# Shaping a nanobody against a glyoxalase-like protein

The starting design is a nanobody (VHH) that uses all three CDR loops and part of its framework to sit against its target, a glyoxalase-like domain-containing protein from Actinomycetota.

Starting design: EVQLVESGGGLVQPGGSLTLSCAASGFTDGISVSAWYRQAPGKKRELVAGVYYEGLTFYMDSVKGRFTISRDNAKNSVYLQMNSLRAEDTAVYYCAAGTYAPRGGYKSYWGQGTLVTVSS

Target: MEKVTGIGGFFFAAEHPDELSRWYADHLGIDAPPGDYETSSWRQQAGPTVFGPMDADSPHLATTTARWSVTLRVESLDRMVEQLRRAGTTVDVDPAAYPNGRFANLVDPEGNGLQLWQPAGADGAVG

Residues are numbered sequentially along each chain, not by an antibody scheme. In CDR2, the backbone from Y53 to L56 hydrogen-bonds to target D92, and E54 forms a salt bridge with target R85. In CDR3, Y100 rests on target H60, Y98 and F103, while S32 in CDR1 hydrogen-bonds to target D94. The binder's framework residues Y37, R45 and W110 gather around target D57.

All structures and outcomes here are computed predictions, and real binding may differ. Each mutant is made from, and compared with, the best design so far, called the incumbent.

## 1. E54W and Y100N

Q: What happens when the starting design takes E54W and Y100N?

A: The pair is expected to reduce affinity greatly. The mutant has no reliable predicted placement, so its contacts are unknown. Tryptophan cannot reproduce the salt bridge from binder E54 to target R85, and asparagine lacks the ring that binder Y100 lays against target H60, Y98 and F103. Either loss could be responsible. The starting design remains the incumbent.

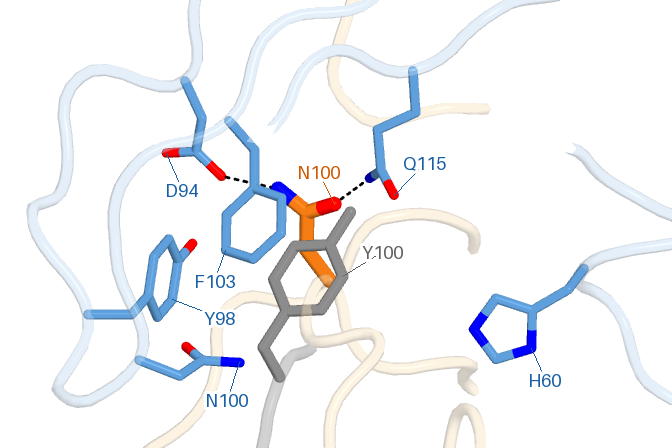
Binder Y100N, with the old side chain in gray, the new one in orange, and target residues including H60, Y98, F103 and Q115 in blue. These views use one predicted model apiece and draw its polar contacts as dashes; a bond that most other predictions lack is treated as absent in the text.

## 2. G30S, Y100R and S108T

Q: How does the binder fare with G30S in CDR1 and Y100R and S108T in CDR3?

A: This mutant is expected to enhance affinity. Binder R100 still lies against target Y98 and F103, and trades the tyrosine's contacts with target H60 and Q115 for a salt bridge to D94. Arginine plausibly suits this site because it can lie along aromatic rings while bringing a positive charge to an acid.

Binder S30 only grazes the target, T108 touches target P59 as the serine does, and binder T99 loses a backbone hydrogen bond to target H60. The salt bridge is the clearest gain, though its effect is not isolated. All three substitutions carry forward.

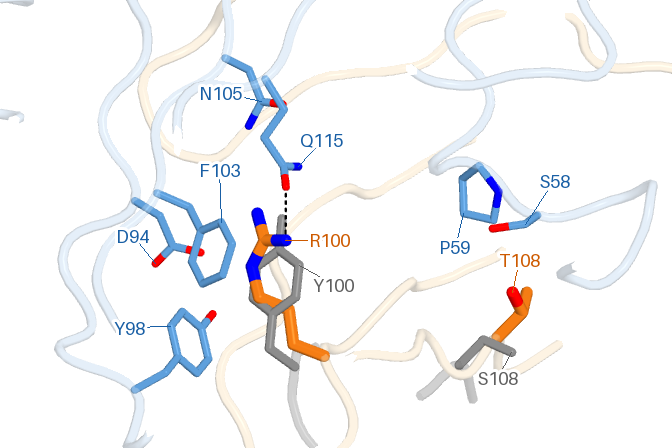
Binder Y100R and S108T, with target residues including P59, D94, Y98 and F103.

## 3. Y53A, L56F and F58W

Q: What follows from placing Y53A, L56F and F58W in CDR2?

A: A large reduction in affinity is expected. Binder A53 still touches target P95 but loses the backbone hydrogen bond to target D92. Binder F56 keeps target D92 and V107, but meets T90 in place of N105 and L106. Binder W58 adds contact with target T63, while the unchanged binder E54 loses its salt bridge to target R85. The altered bulk may shift the whole loop out of register. None is kept.

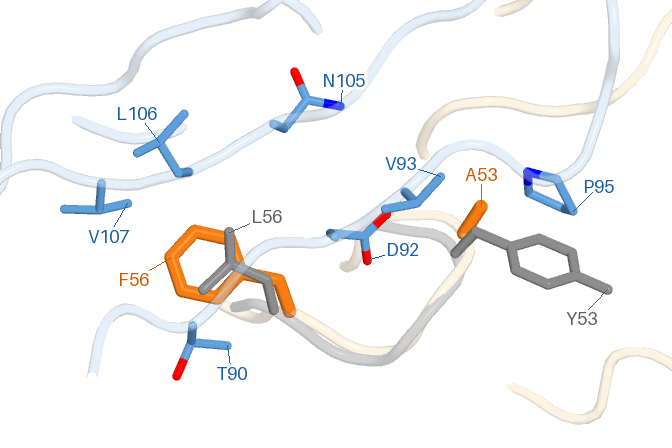
Binder L56F and Y53A, with target residues including T90, D92, P95 and V107.

## 4. E54D, T99Q and R100Y

Q: What is the effect of combining E54D and T99Q with the reversal R100Y?

A: Together they are expected to reduce affinity sharply, and no dependable binding arrangement emerges. Aspartate keeps the charge of binder E54 but may be too short to reach target R85, and tyrosine at binder position 100 cannot form a salt bridge with target D94. Binder T99 only skims target H60, so glutamine's role there is unclear. The incumbent stands.

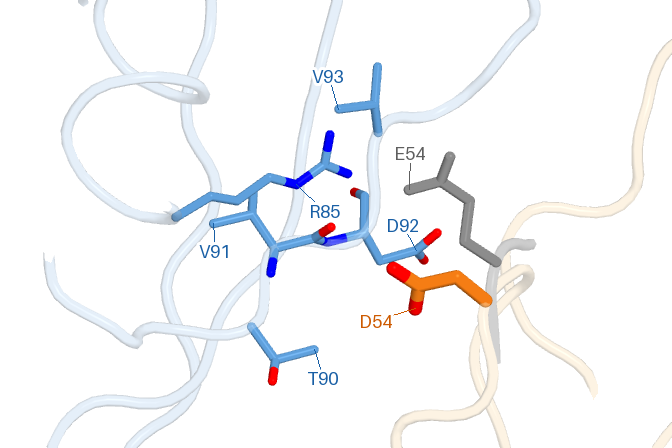
Binder E54D beside target R85, T90, V91, D92 and V93.

## 5. R100T and Y106M

Q: How do R100T and Y106M, both in CDR3, compare with the incumbent?

A: They are expected to reduce affinity. Binder T100 hydrogen-bonds to target H60 and Q115 but gives up the salt bridge to D94. Binder T99 and A101 take over contact with target Y98, and A101 also meets target F103. Binder M106 only brushes target M54 and H60 and lacks the tyrosine's hydrogen bond to target Q115. The new contacts apparently do not repay the losses, and both substitutions are dropped.

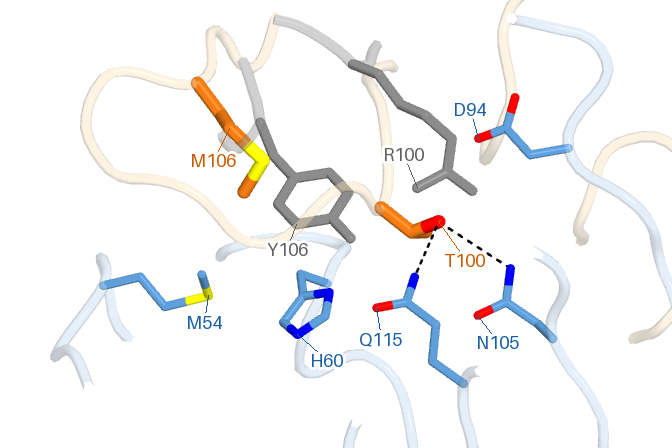
Binder R100T and Y106M near target M54, H60, D94 and Q115, with the old binder overlaid on the new pose.

## 6. S30G, F58Y and G104F

Q: What comes of one substitution in each loop, S30G, F58Y and G104F?

A: The expected result is reduced affinity. Binder Y58 gains a hydrogen bond to the backbone of target P59. Binder F104 reaches target V50, F103 and W117, whereas the glycine scarcely meets the target. Binder position 30 makes only marginal contact either way. These contacts, mostly gains, do not explain the result. The incumbent is unchanged.

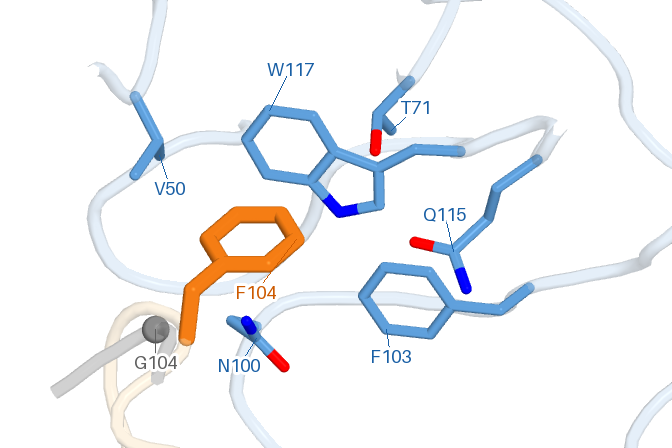
Binder G104F, with target residues including V50, F103 and W117.

## 7. Y53H and G98S

Q: How does the design respond to Y53H in CDR2 and G98S in CDR3?

A: This combination is expected to reduce affinity. Binder H53 preserves both the backbone hydrogen bond to target D92 and the contact with target P95. Binder S98 sits more closely on target P59 than the glycine does, and binder A35 joins it there. The contacts offer no clear cause, and neither substitution is retained.

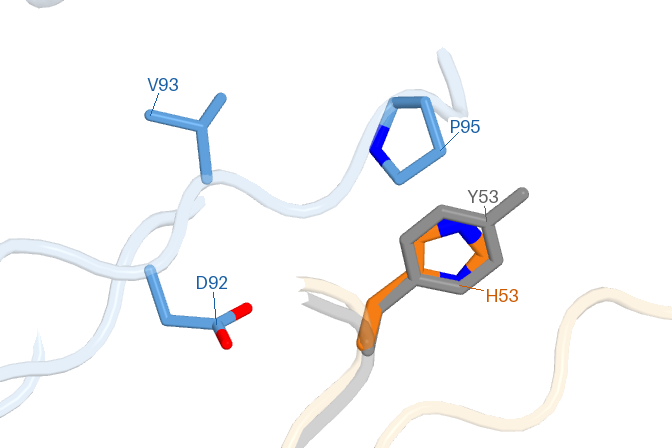
Binder Y53H beside target D92, V93 and P95.

## 8. G104F and Y106K

Q: What happens when G104F is paired with Y106K?

A: Enhanced affinity is expected. Binder F104 again covers target V50, F103 and W117, a hydrophobic patch suited to an aromatic ring. Binder K106 gives up the tyrosine's contacts with target M54, H60 and Q115 and only grazes target P53 and D55. Elsewhere, binder R103 gains a salt bridge to target D123, binder R100 hydrogen-bonds to target N105, and binder T99 recovers its backbone bond to target H60.

G104F also appears in mutant 6, so any benefit from it seems to depend on, or be outweighed by, the accompanying substitutions. G104F and Y106K both enter the incumbent.

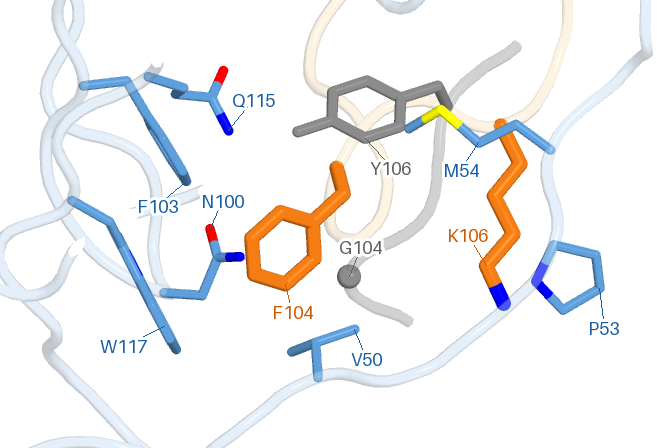
Binder G104F and Y106K, with target residues including V50, P53, M54, F103 and W117.

## 9. S30I and S32Y

Q: What do S30I and S32Y do in CDR1?

A: They are expected to enhance affinity. Both serines hardly reach the target in the incumbent. Binder I30 now rests on target P95, while binder Y32 lies against target H60 and D94 and hydrogen-bonds to that histidine. Binder Y52 gains a hydrogen bond to target N105, although binder V33, Y37 and L56 each lose a contact. The larger side chains probably fill space that the serines leave open. Both carry forward.

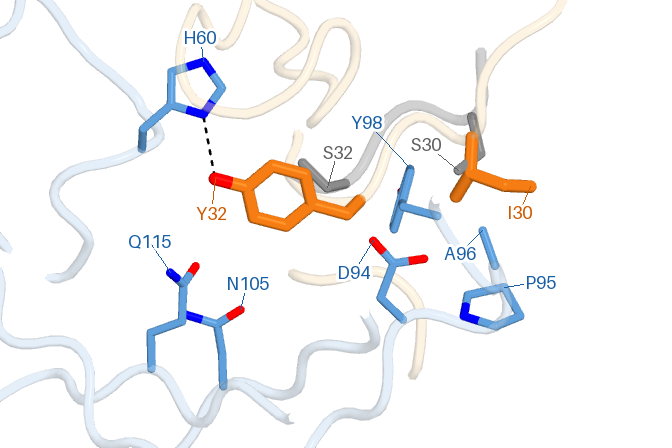
Binder S32Y and S30I, with target residues including H60, D94 and P95.

## 10. Y32S, R100Y and F104A

Q: Where do Y32S, R100Y and F104A leave the design?

A: Affinity is expected to be much reduced. Binder S32 hydrogen-bonds to target D94 and Y98 but leaves H60. Binder Y100 touches the target's aromatic residues without the salt bridge to D94, and binder A104 falls short of target V50, F103 and W117. The salt bridge from binder R103 to target D123 also disappears. Lost charge pairing and lost hydrophobic cover may both contribute, and the mutant is set aside.

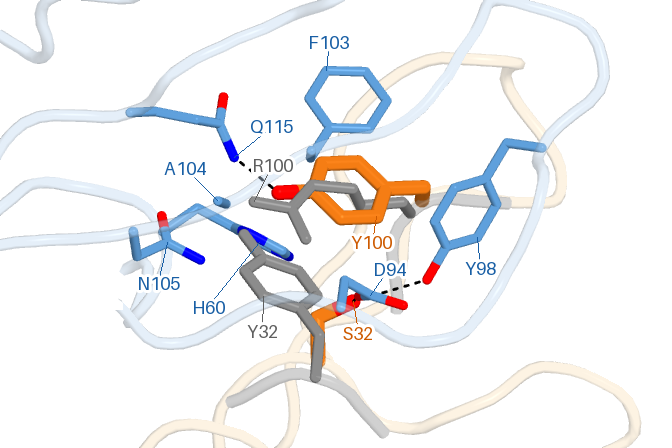
Binder R100Y and Y32S, with target residues including H60, D94, Y98 and F103.

## 11. G55Q and L56D

Q: What results from the neighboring substitutions G55Q and L56D?

A: These are expected to reduce affinity severely, and the mutant's position on the target is uncertain. In the incumbent, both residues hydrogen-bond to target D92 through their backbone, and the leucine also touches target L106 and V107. Aspartate would bring a negative charge near that acid and remove nonpolar contact, while glutamine might strain a turn that glycine allows. The incumbent stays.

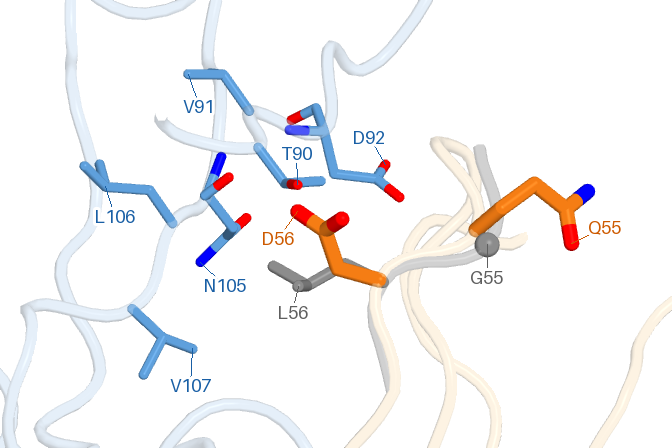
Binder L56D and G55Q near target D92, N105, L106 and V107, with the mutant overlaid on the earlier design's pose.

## 12. V33L and T108A

Q: How does a mutant carrying V33L and T108A compare?

A: Expected affinity is about the same. Both binder positions keep touching target P59, although one side chain grows and the other shrinks. Alanine loses the threonine's hydrogen bond to target H60, and binder Y37 loses contacts with target D57 and S58. This part of the interface seems to tolerate some change. Neither substitution is adopted.

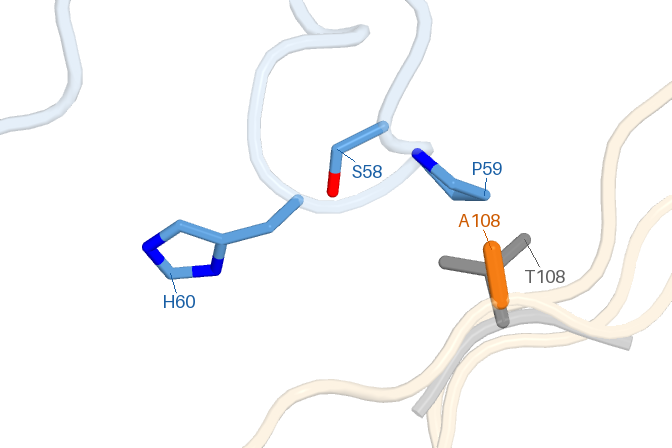
Binder T108A beside target S58, P59 and H60.

## 13. Y32L and Y52S

Q: What is the outcome of Y32L together with Y52S?

A: The mutant is expected to reduce affinity by a wide margin, and it cannot be placed with confidence. In the incumbent, binder Y32 hydrogen-bonds to target H60 and binder Y52 to target N105, and each also presses against the surface. Leucine has no hydroxyl and serine has little reach, so probably neither can do both jobs. Both tyrosines stay.

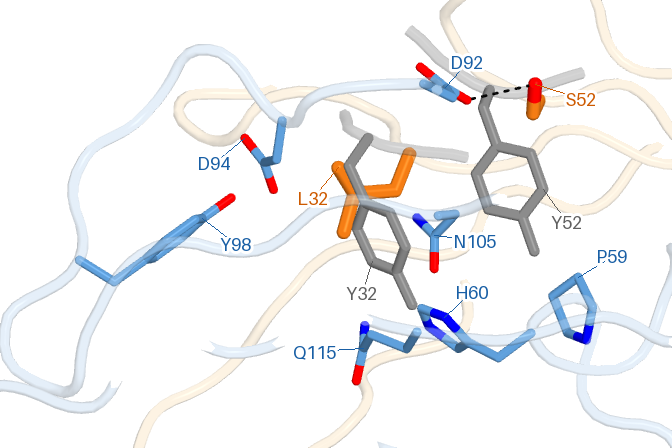
Binder Y32L and Y52S, with target residues including H60, D92, D94 and N105.

## 14. Y52R and L56I

Q: How do Y52R and L56I affect the design?

A: A steep reduction in affinity is expected, with no trustworthy pose to inspect. Arginine might seem a natural partner for target D92, but it may not reproduce the fit of binder Y52 against target D92 and N105. Isoleucine branches closer to the backbone than leucine and could disturb the backbone hydrogen bond from binder position 56 to target D92. Neither substitution goes forward.

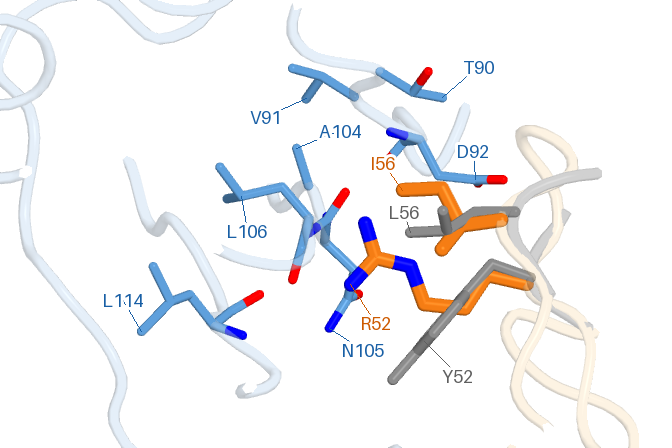
Binder Y52R and L56I near target D92, N105 and L106, with the mutant overlaid on the earlier design's pose.

## 15. G98A and T99S

Q: What do G98A and T99S bring to CDR3?

A: They are expected to leave affinity essentially unchanged. Binder A98 settles against target P59 and H60, which the glycine only skims, and binder S99 is as peripheral as the threonine. Binder I30 and L56 gain contacts with target A96 and N105, respectively, but the extra packing brings no evident benefit. The incumbent is retained.

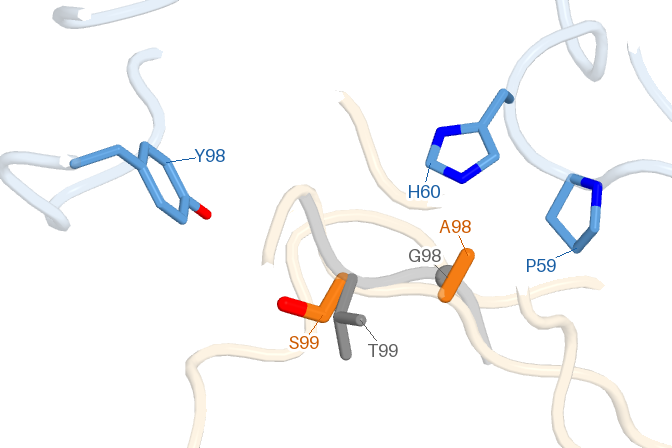
Binder G98A and T99S beside target P59, H60 and Y98.

## The best design and what the target wants

Mutant 9 is the best design overall. It differs from the start by G30I, S32Y, Y100R, G104F, Y106K and S108T, which together are expected to enhance affinity greatly, and its interface is predicted with confidence.

Final design: EVQLVESGGGLVQPGGSLTLSCAASGFTDIIYVSAWYRQAPGKKRELVAGVYYEGLTFYMDSVKGRFTISRDNAKNSVYLQMNSLRAEDTAVYYCAAGTRAPRFGKKTYWGQGTLVTVSS

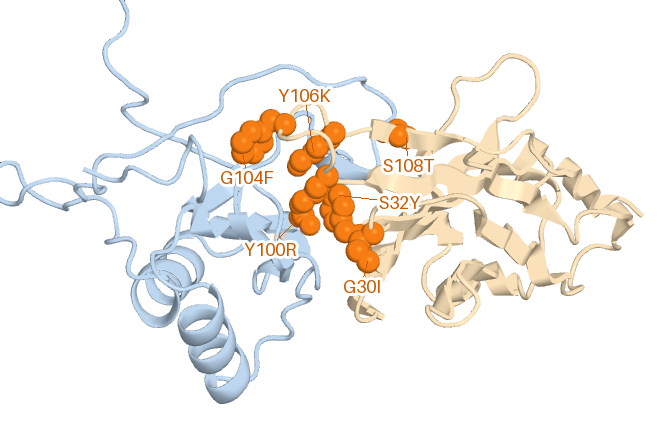
The whole final complex, with the target in pale blue, the binder in pale orange, and side chains that differ from the start as orange spheres.

The predictions favor an intact binder CDR2: tyrosine at 52 against target N105, glutamate at 54 reaching target R85, and the backbone from Y53 through G55 and L56 bonded to target D92. In CDR3, they favor arginine at 100, spanning target D94, Y98 and F103, and phenylalanine at 104 on target V50, F103 and W117, accompanied by lysine at binder position 106. In CDR1, they favor hydrophobic isoleucine at 30 on target P95 and tyrosine at 32 bonded to target H60. Framework R45 keeps its salt bridge to target D57, and binder positions 33, 98, 99 and 108 accept some modest changes near target P59 and H60.

The predictions disfavor reshaping CDR2, even with similar side chains, giving up the positive charge at binder position 100, and removing the aromatic rings at binder positions 32, 52 and 104. Because every mutant combines substitutions, these preferences are firmer for the combinations than for any single residue.